Minibinder variants against 8-oxo-dGTP diphosphatase

The target is 8-oxo-dGTP diphosphatase from Microbacterium.

Target sequence: MIEDSYVGIGGHLEPDEFADPRRGAIRELTEEVGLTEDDLVDLHLRYVAMRDTGNELRIVYYFSTRLRDTTPPPTACTEGELHWFEYSTSFETLPMPVTARLALMGWLDGGPEFDRIHFISVDRDGATAVHI

Starting binder: GKRLTLELSYIPPKDVPKDDPNDEYVSKSKRKAIAIPPPPGSPEPLIFLSIKVSFRKKFKLEN

This is the structural model for those sequences.
Amino acid sequence: MIEDSYVGIGGHLEPDEFADPRRGAIRELTEEVGLTEDDLVDLHLRYVAMRDTGNELRIVYYFSTRLRDTTPPPTACTEGELHWFEYSTSFETLPMPVTARLALMGWLDGGPEFDRIHFISVDRDGATAVHI
Amino acid sequence: GKRLTLELSYIPPKDVPKDDPNDEYVSKSKRKAIAIPPPPGSPEPLIFLSIKVSFRKKFKLEN
């Protein structure tokens, strides 16, 4: 039985989006919750995770964004359930893929004052490291 | 001299092996994590996004 976990809103990059993962993130946001780019402020790439499985290179781009003051928070998602967490949540205890947890917790800890994109490496055994 | 080159070929999501449930790329998540901002004075709510892609690797040794 597959265990549920928490991830960011999004999905898979389309081939015509390879040079612009930001466009893919916005497209998935629109498809899943109905928000458009005009609803967003401070949309930024924060983390890139890369895993070399031996046969494949798997990449996850993590963005953070906020809603404009005039945009009501969404309550439904076409691809699963939306879960809103207090910033004080112990995210280290939530069932999340490890790279998603590292990206979310790292962003919440550092906030919007980060001026760098962080890199997460995942080796073939699944061991992770964060690089600045 | 010889050069090792890496070719990458896009893999459609349906073709990626489901080999590690802890790998976000292949995890079947039903839950989307969004953080609620702290008390007044903070930006309204933080939305966490992820977008992912996989490539098949092929190494070639070239002169």

Nothing here is measured in a lab: every structure and every outcome is a computed prediction.

1. We begin with L49→D, and predicted affinity is compromised. The binder's L49 rests against target I9 and F63. Aspartate keeps the backbone hydrogen bond to F63, but its side chain lies by target A25 and L29. The likely cost is a charge buried among nonpolar residues. We keep leucine.

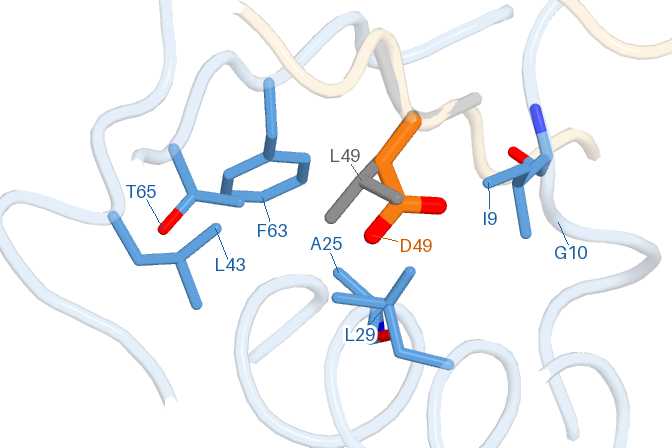
L49→D near target I9, A25, L29 and F63, with the old side chain gray, the new one orange and target residues blue. Here and below, any dashes link polar atoms that lie close in one sampled model; the text follows the consensus of the predictions, so the two can differ.

2. For L8→A/K32→H/S50→A/I51→V, the binding prediction is little change. H32 gives up lysine's salt bridge to target E32 and settles beside target D4, Y6 and H83. V51 touches less than isoleucine does, but it and A50 retain their backbone bonds, which may explain the tolerance. Binder position 8 has little contact to lose. The parent sequence stays.

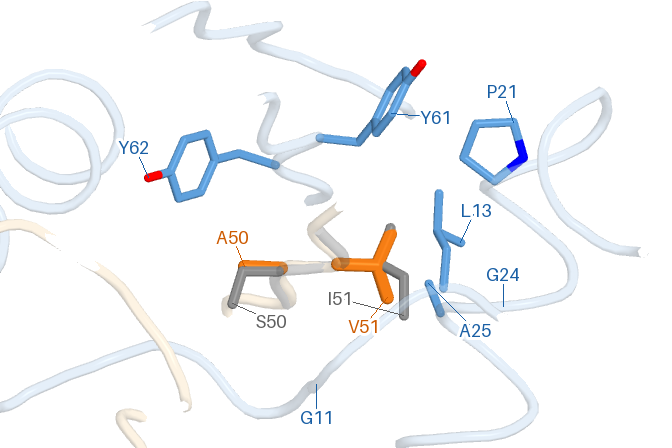
I51→V and S50→A with target G11, L13, A25, Y61 and Y62.

3. Next is A35→D/I36→L/L49→A/V53→A, with no real difference in modelled complex formation. D35 leaves target L108, while L36 shifts toward target E86 and Y87. A49 and A53 stay bonded to the target backbone at F63 and I59. Since alanine passes at 49, at least in this company, aspartate's problem is probably charge more than size. We adopt none of these.

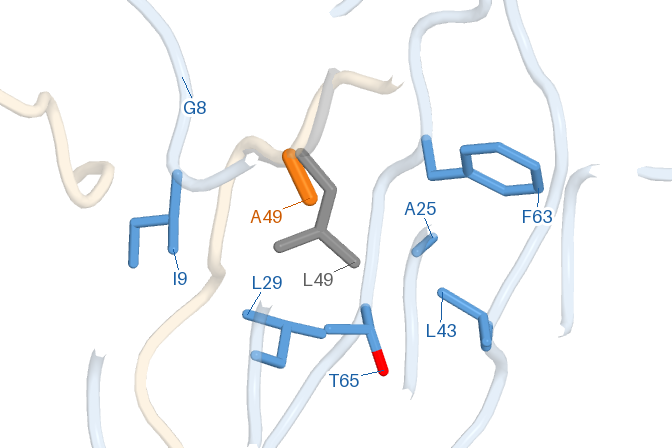
L49→A with target I9, A25, L29 and F63.

4. The P21→K variant is expected to keep about the affinity of the parent sequence. The binder's loop proline has no lasting contact, and lysine only grazes target R51. That arginine swaps its salt bridge from binder D20 to D19, plausibly an even trade. Proline stays.

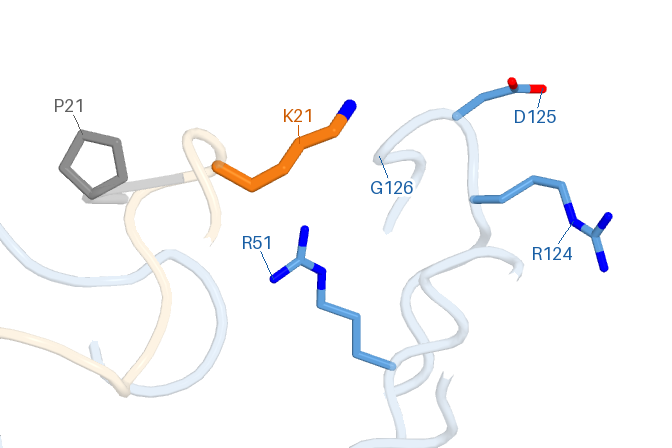
P21→K near target R51 and D125, with the old binder superimposed on the new pose.

5. With K57→M, predicted affinity roughly matches the parent sequence. Methionine loses the salt bridge to target D52 and a hydrogen bond to target G54, but removes a positive charge near target R124. It still lies along target N55, E56 and L57. These effects may cancel, and lysine is retained.

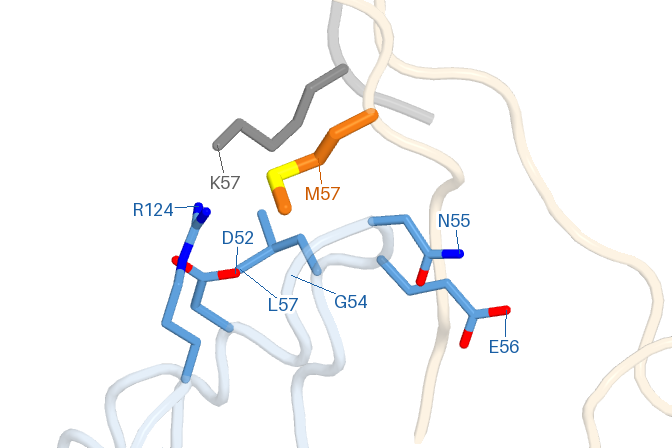
K57→M with target D52, N55, E56, L57 and R124.

6. For A33→P, predicted affinity is essentially unaltered. Alanine pairs with the backbone of target V7, whereas proline, lacking an amide hydrogen, bonds to target H83 and sits against target I9, C77 and L82. The binder strand seems to slip along its partners, exchanging comparable contacts. The parent sequence is unchanged.

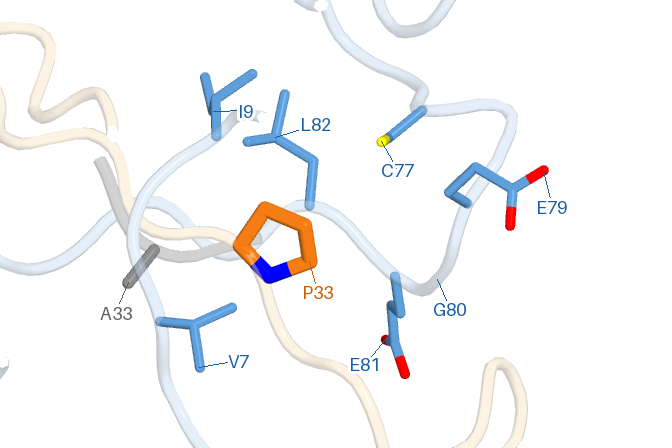
A33→P near target V7, I9, C77 and L82, with the old binder superimposed on the new pose.

7. The call for I11→V/N22→S/L49→D/F55→D is a large predicted loss. No reliable complex emerges, so we have only the old contacts: binder I11 with target E56, N22 faintly with target P97 and V98, and F55 with target F18. L49→D already hurts alone, and another charge replacing a hydrophobic group may compound it. We discard the set.

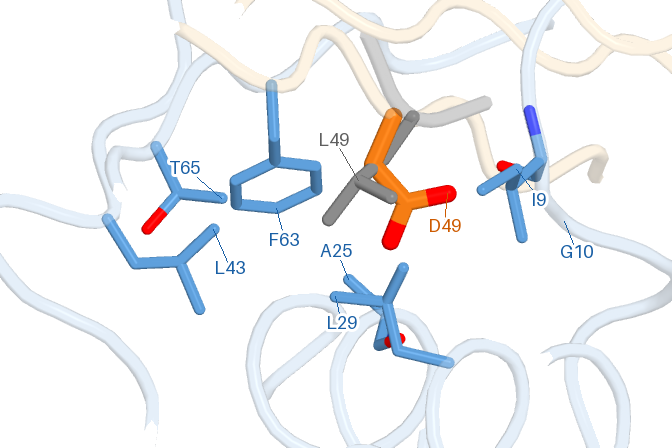
L49→D with target I9, L29, F63 and T65.

8. Now E24→G/Y25→F/A33→P/K57→M, which brings a gain in modelled complex formation. G24 gives up glutamate's hydrogen bond to target Y62, and F25 adds target V60 to its contacts with H12 and R58. Nearby, binder P21 gains a backbone bond to target V98. P33 again pairs with target H83, and M57 avoids the like charge of target R124. Those two are each neutral alone, so the benefit may come from a reshaped loop or from the combination. All four enter the parent sequence.

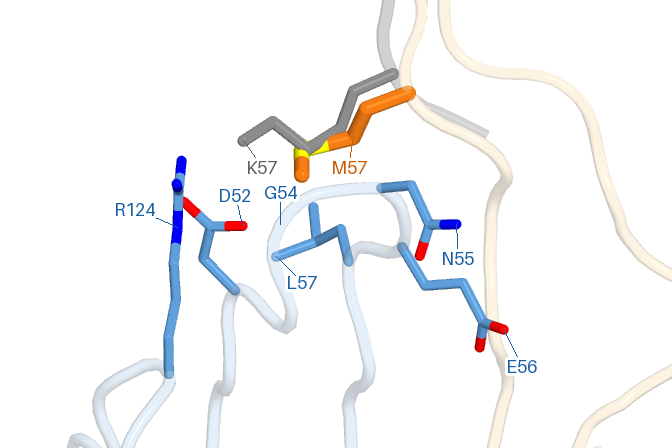
K57→M with target D52, G54, N55, E56 and R124.

9. The D20→T/K28→Y/I34→Q/F48→N variant is expected to lose much of its affinity. Its placement is too uncertain to read. In the parent sequence, D20 forms a salt bridge with target R51 and K28 touches target E79. I34 meets target F85 and F91, while F48 nestles among target Y62, A103 and L104. Polar amides probably suit those hydrophobic sites poorly, though no substitution is isolated. None is kept.

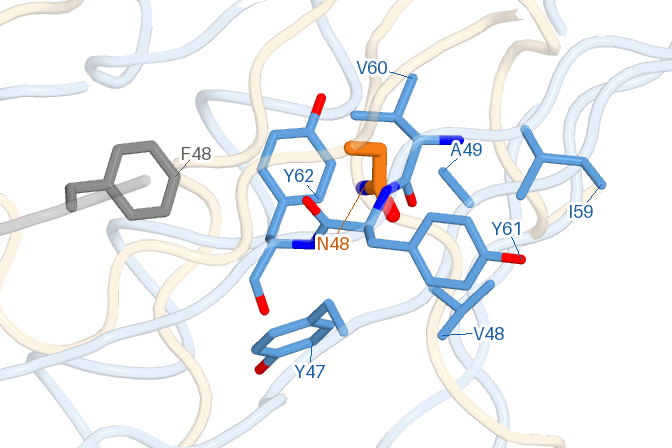
F48→N near target V60, Y61 and Y62, with the variant superimposed on the earlier design's pose.

10. With F55→S, predicted affinity falls below that of the parent sequence. Serine preserves the backbone bond to target L57 but loses the contact with target F18. This suggests that the aromatic pairing adds something the backbone cannot supply. We keep phenylalanine.

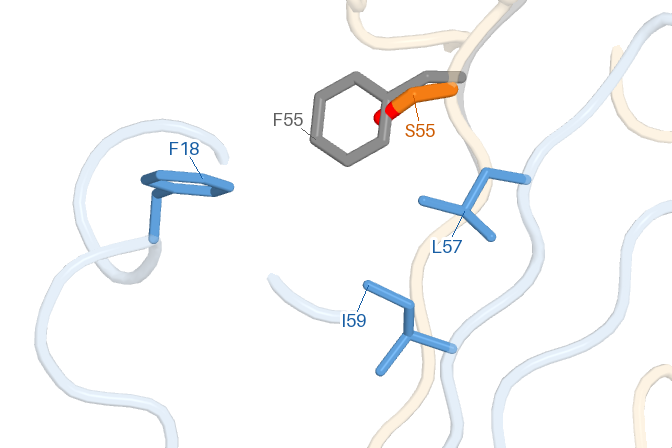
F55→S with target F18, L57 and I59.

11. For P39→F/I47→R/V53→Y/M57→Y, predicted affinity is severely compromised. There is no dependable pose to inspect. In the parent sequence, P39 touches target Y87, I47 target T65 and L67, V53 target L13 and I59, and M57 the target turn around N55. Every replacement is bulkier and one is charged, so crowding is plausible, but we cannot single out a cause. The set is dropped.

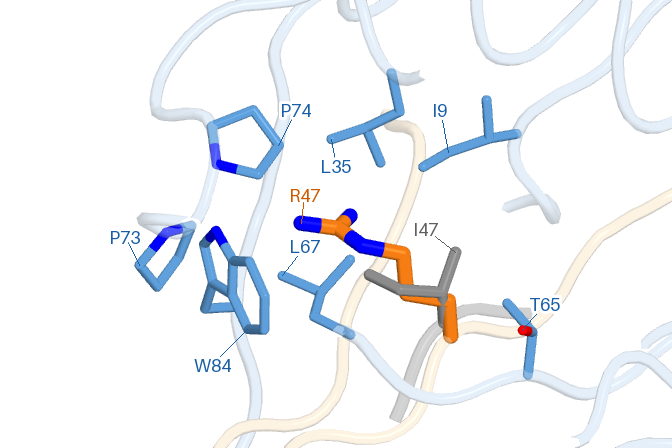
I47→R with target I9, T65, L67 and W84.

12. The binding prediction for E44→T is a gain. The binder's glutamate forms a salt bridge with target R66 but also sits near the negative target D69. Threonine hydrogen-bonds to R66 and to the backbone of target L67. A small neutral group apparently keeps a polar link without the repulsion. T44 joins the parent sequence.

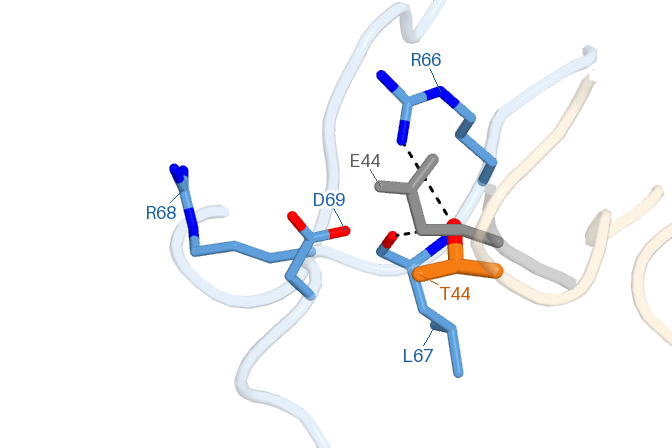
E44→T with target R66, L67, R68 and D69.

13. Next, I34→A, and a loss in modelled complex formation. Both side chains touch target Y6 and F85, and the backbone bond to target V7 survives. Alanine presumably fills the space less well, and binder F48 also loses touch with target G8 and A100. Isoleucine stays.

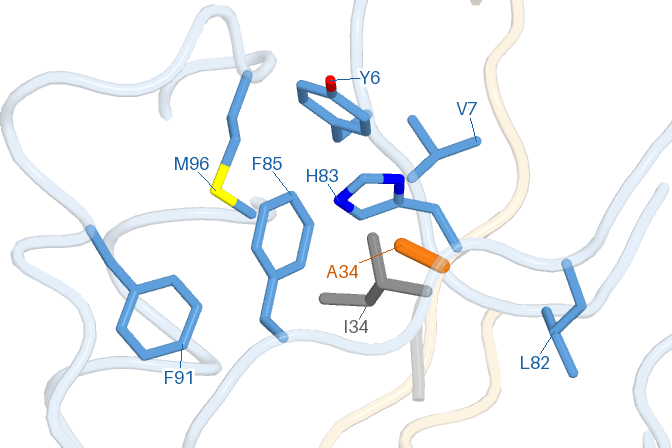
I34→A with target Y6, V7, F85 and F91.

14. The I47→V variant is expected to lose affinity. Valine keeps the same partners, target T65 and L67, so the direct contacts don't explain it. Binder L49 does lose contact with target L29, hinting at a looser fit along the strand. We retain isoleucine.

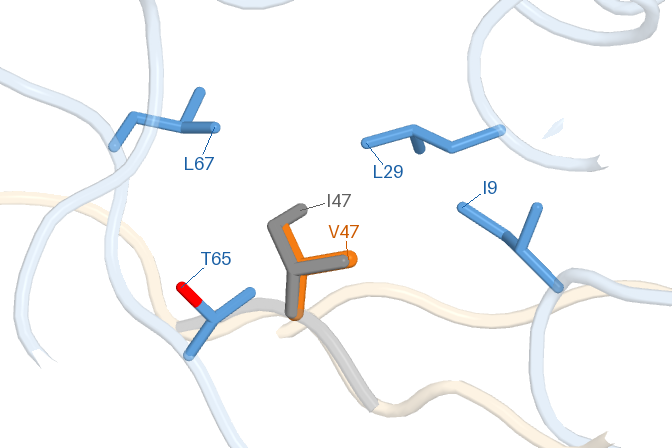
I47→V with target I9, L29, T65 and L67.

15. With K32→L, predicted affinity drops relative to the parent sequence. Lysine now lies by target D4, Y6 and H83, hydrogen-bonding to Y6. Leucine keeps those neighbors and the backbone pairing but loses that bond. Histidine is tolerated here in variant 2, so the site may prefer a polar side chain. Lysine stays.

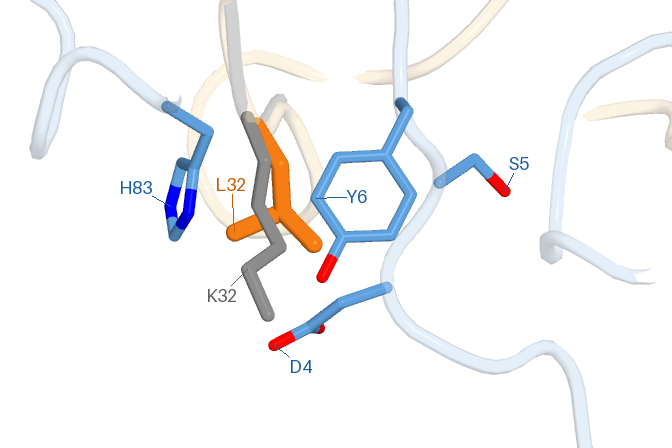
K32→L with target D4, S5, Y6 and H83.

16. For V26→I, predicted affinity is improved. Valine touches target S5, V7 and P97, and isoleucine keeps S5 and P97 without adding a partner. The extra carbon may fit more snugly, but the contacts don't show why it helps. I26 is carried forward.

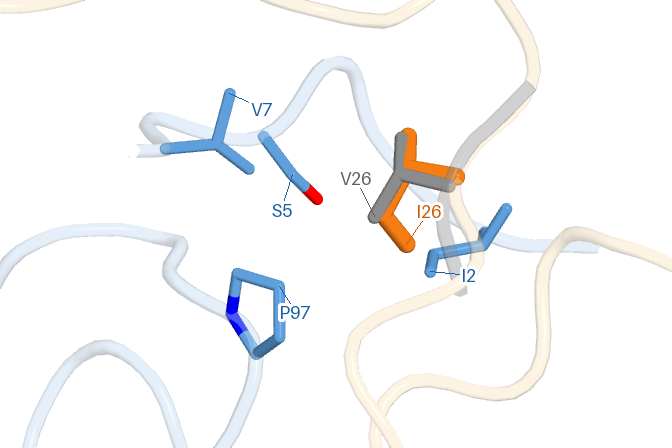
V26→I with target I2, S5, V7 and P97.

The best design is that last variant, carrying E24→G/Y25→F/V26→I/A33→P/E44→T/K57→M. Its modelled interface is confident, and it is predicted to bind far better than the starting design.

Final binder: GKRLTLELSYIPPKDVPKDDPNDGFISKSKRKPIAIPPPPGSPTPLIFLSIKVSFRMKFKLEN

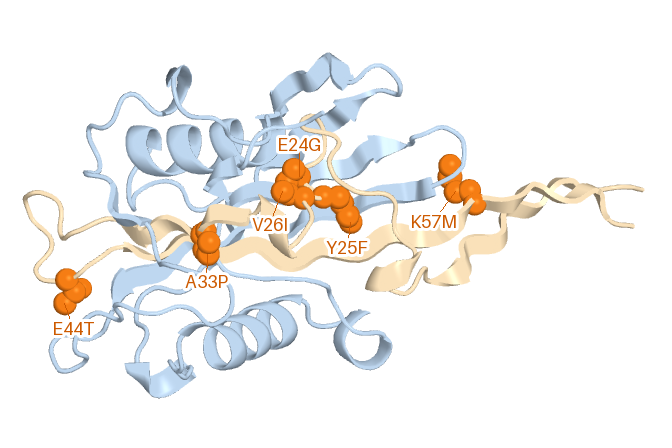
The whole final complex, with the target pale blue, the binder pale orange and side chains that differ from the start as orange spheres.

So what does this target want? The predictions favor binder strands that pair with its backbone: residues 32–35 between target S5–V7 and H83–F85, and residues 47–57 along target N55–T65 and I9–L13. On that framework they favor isoleucine at binder 34 and 47, an uncharged, nonpolar residue at 49, and phenylalanine at 55 against target F18. Binder F48 and I51 are also extensively enclosed, though neither is tested alone.

Away from those hydrophobic sites, the predictions favor a polar side chain at binder 32, neutral threonine at 44 beside target R66 and D69, and isoleucine at 26. Binder D20 and D23 supply acidic partners for target R51, with D23 also reaching R58. G24, F25, P33 and M57 are supported only as a group.

The predictions argue against burying a charge at binder 49, trimming 34, 47 or 55, and introducing several polar or bulky residues into the paired strands at once.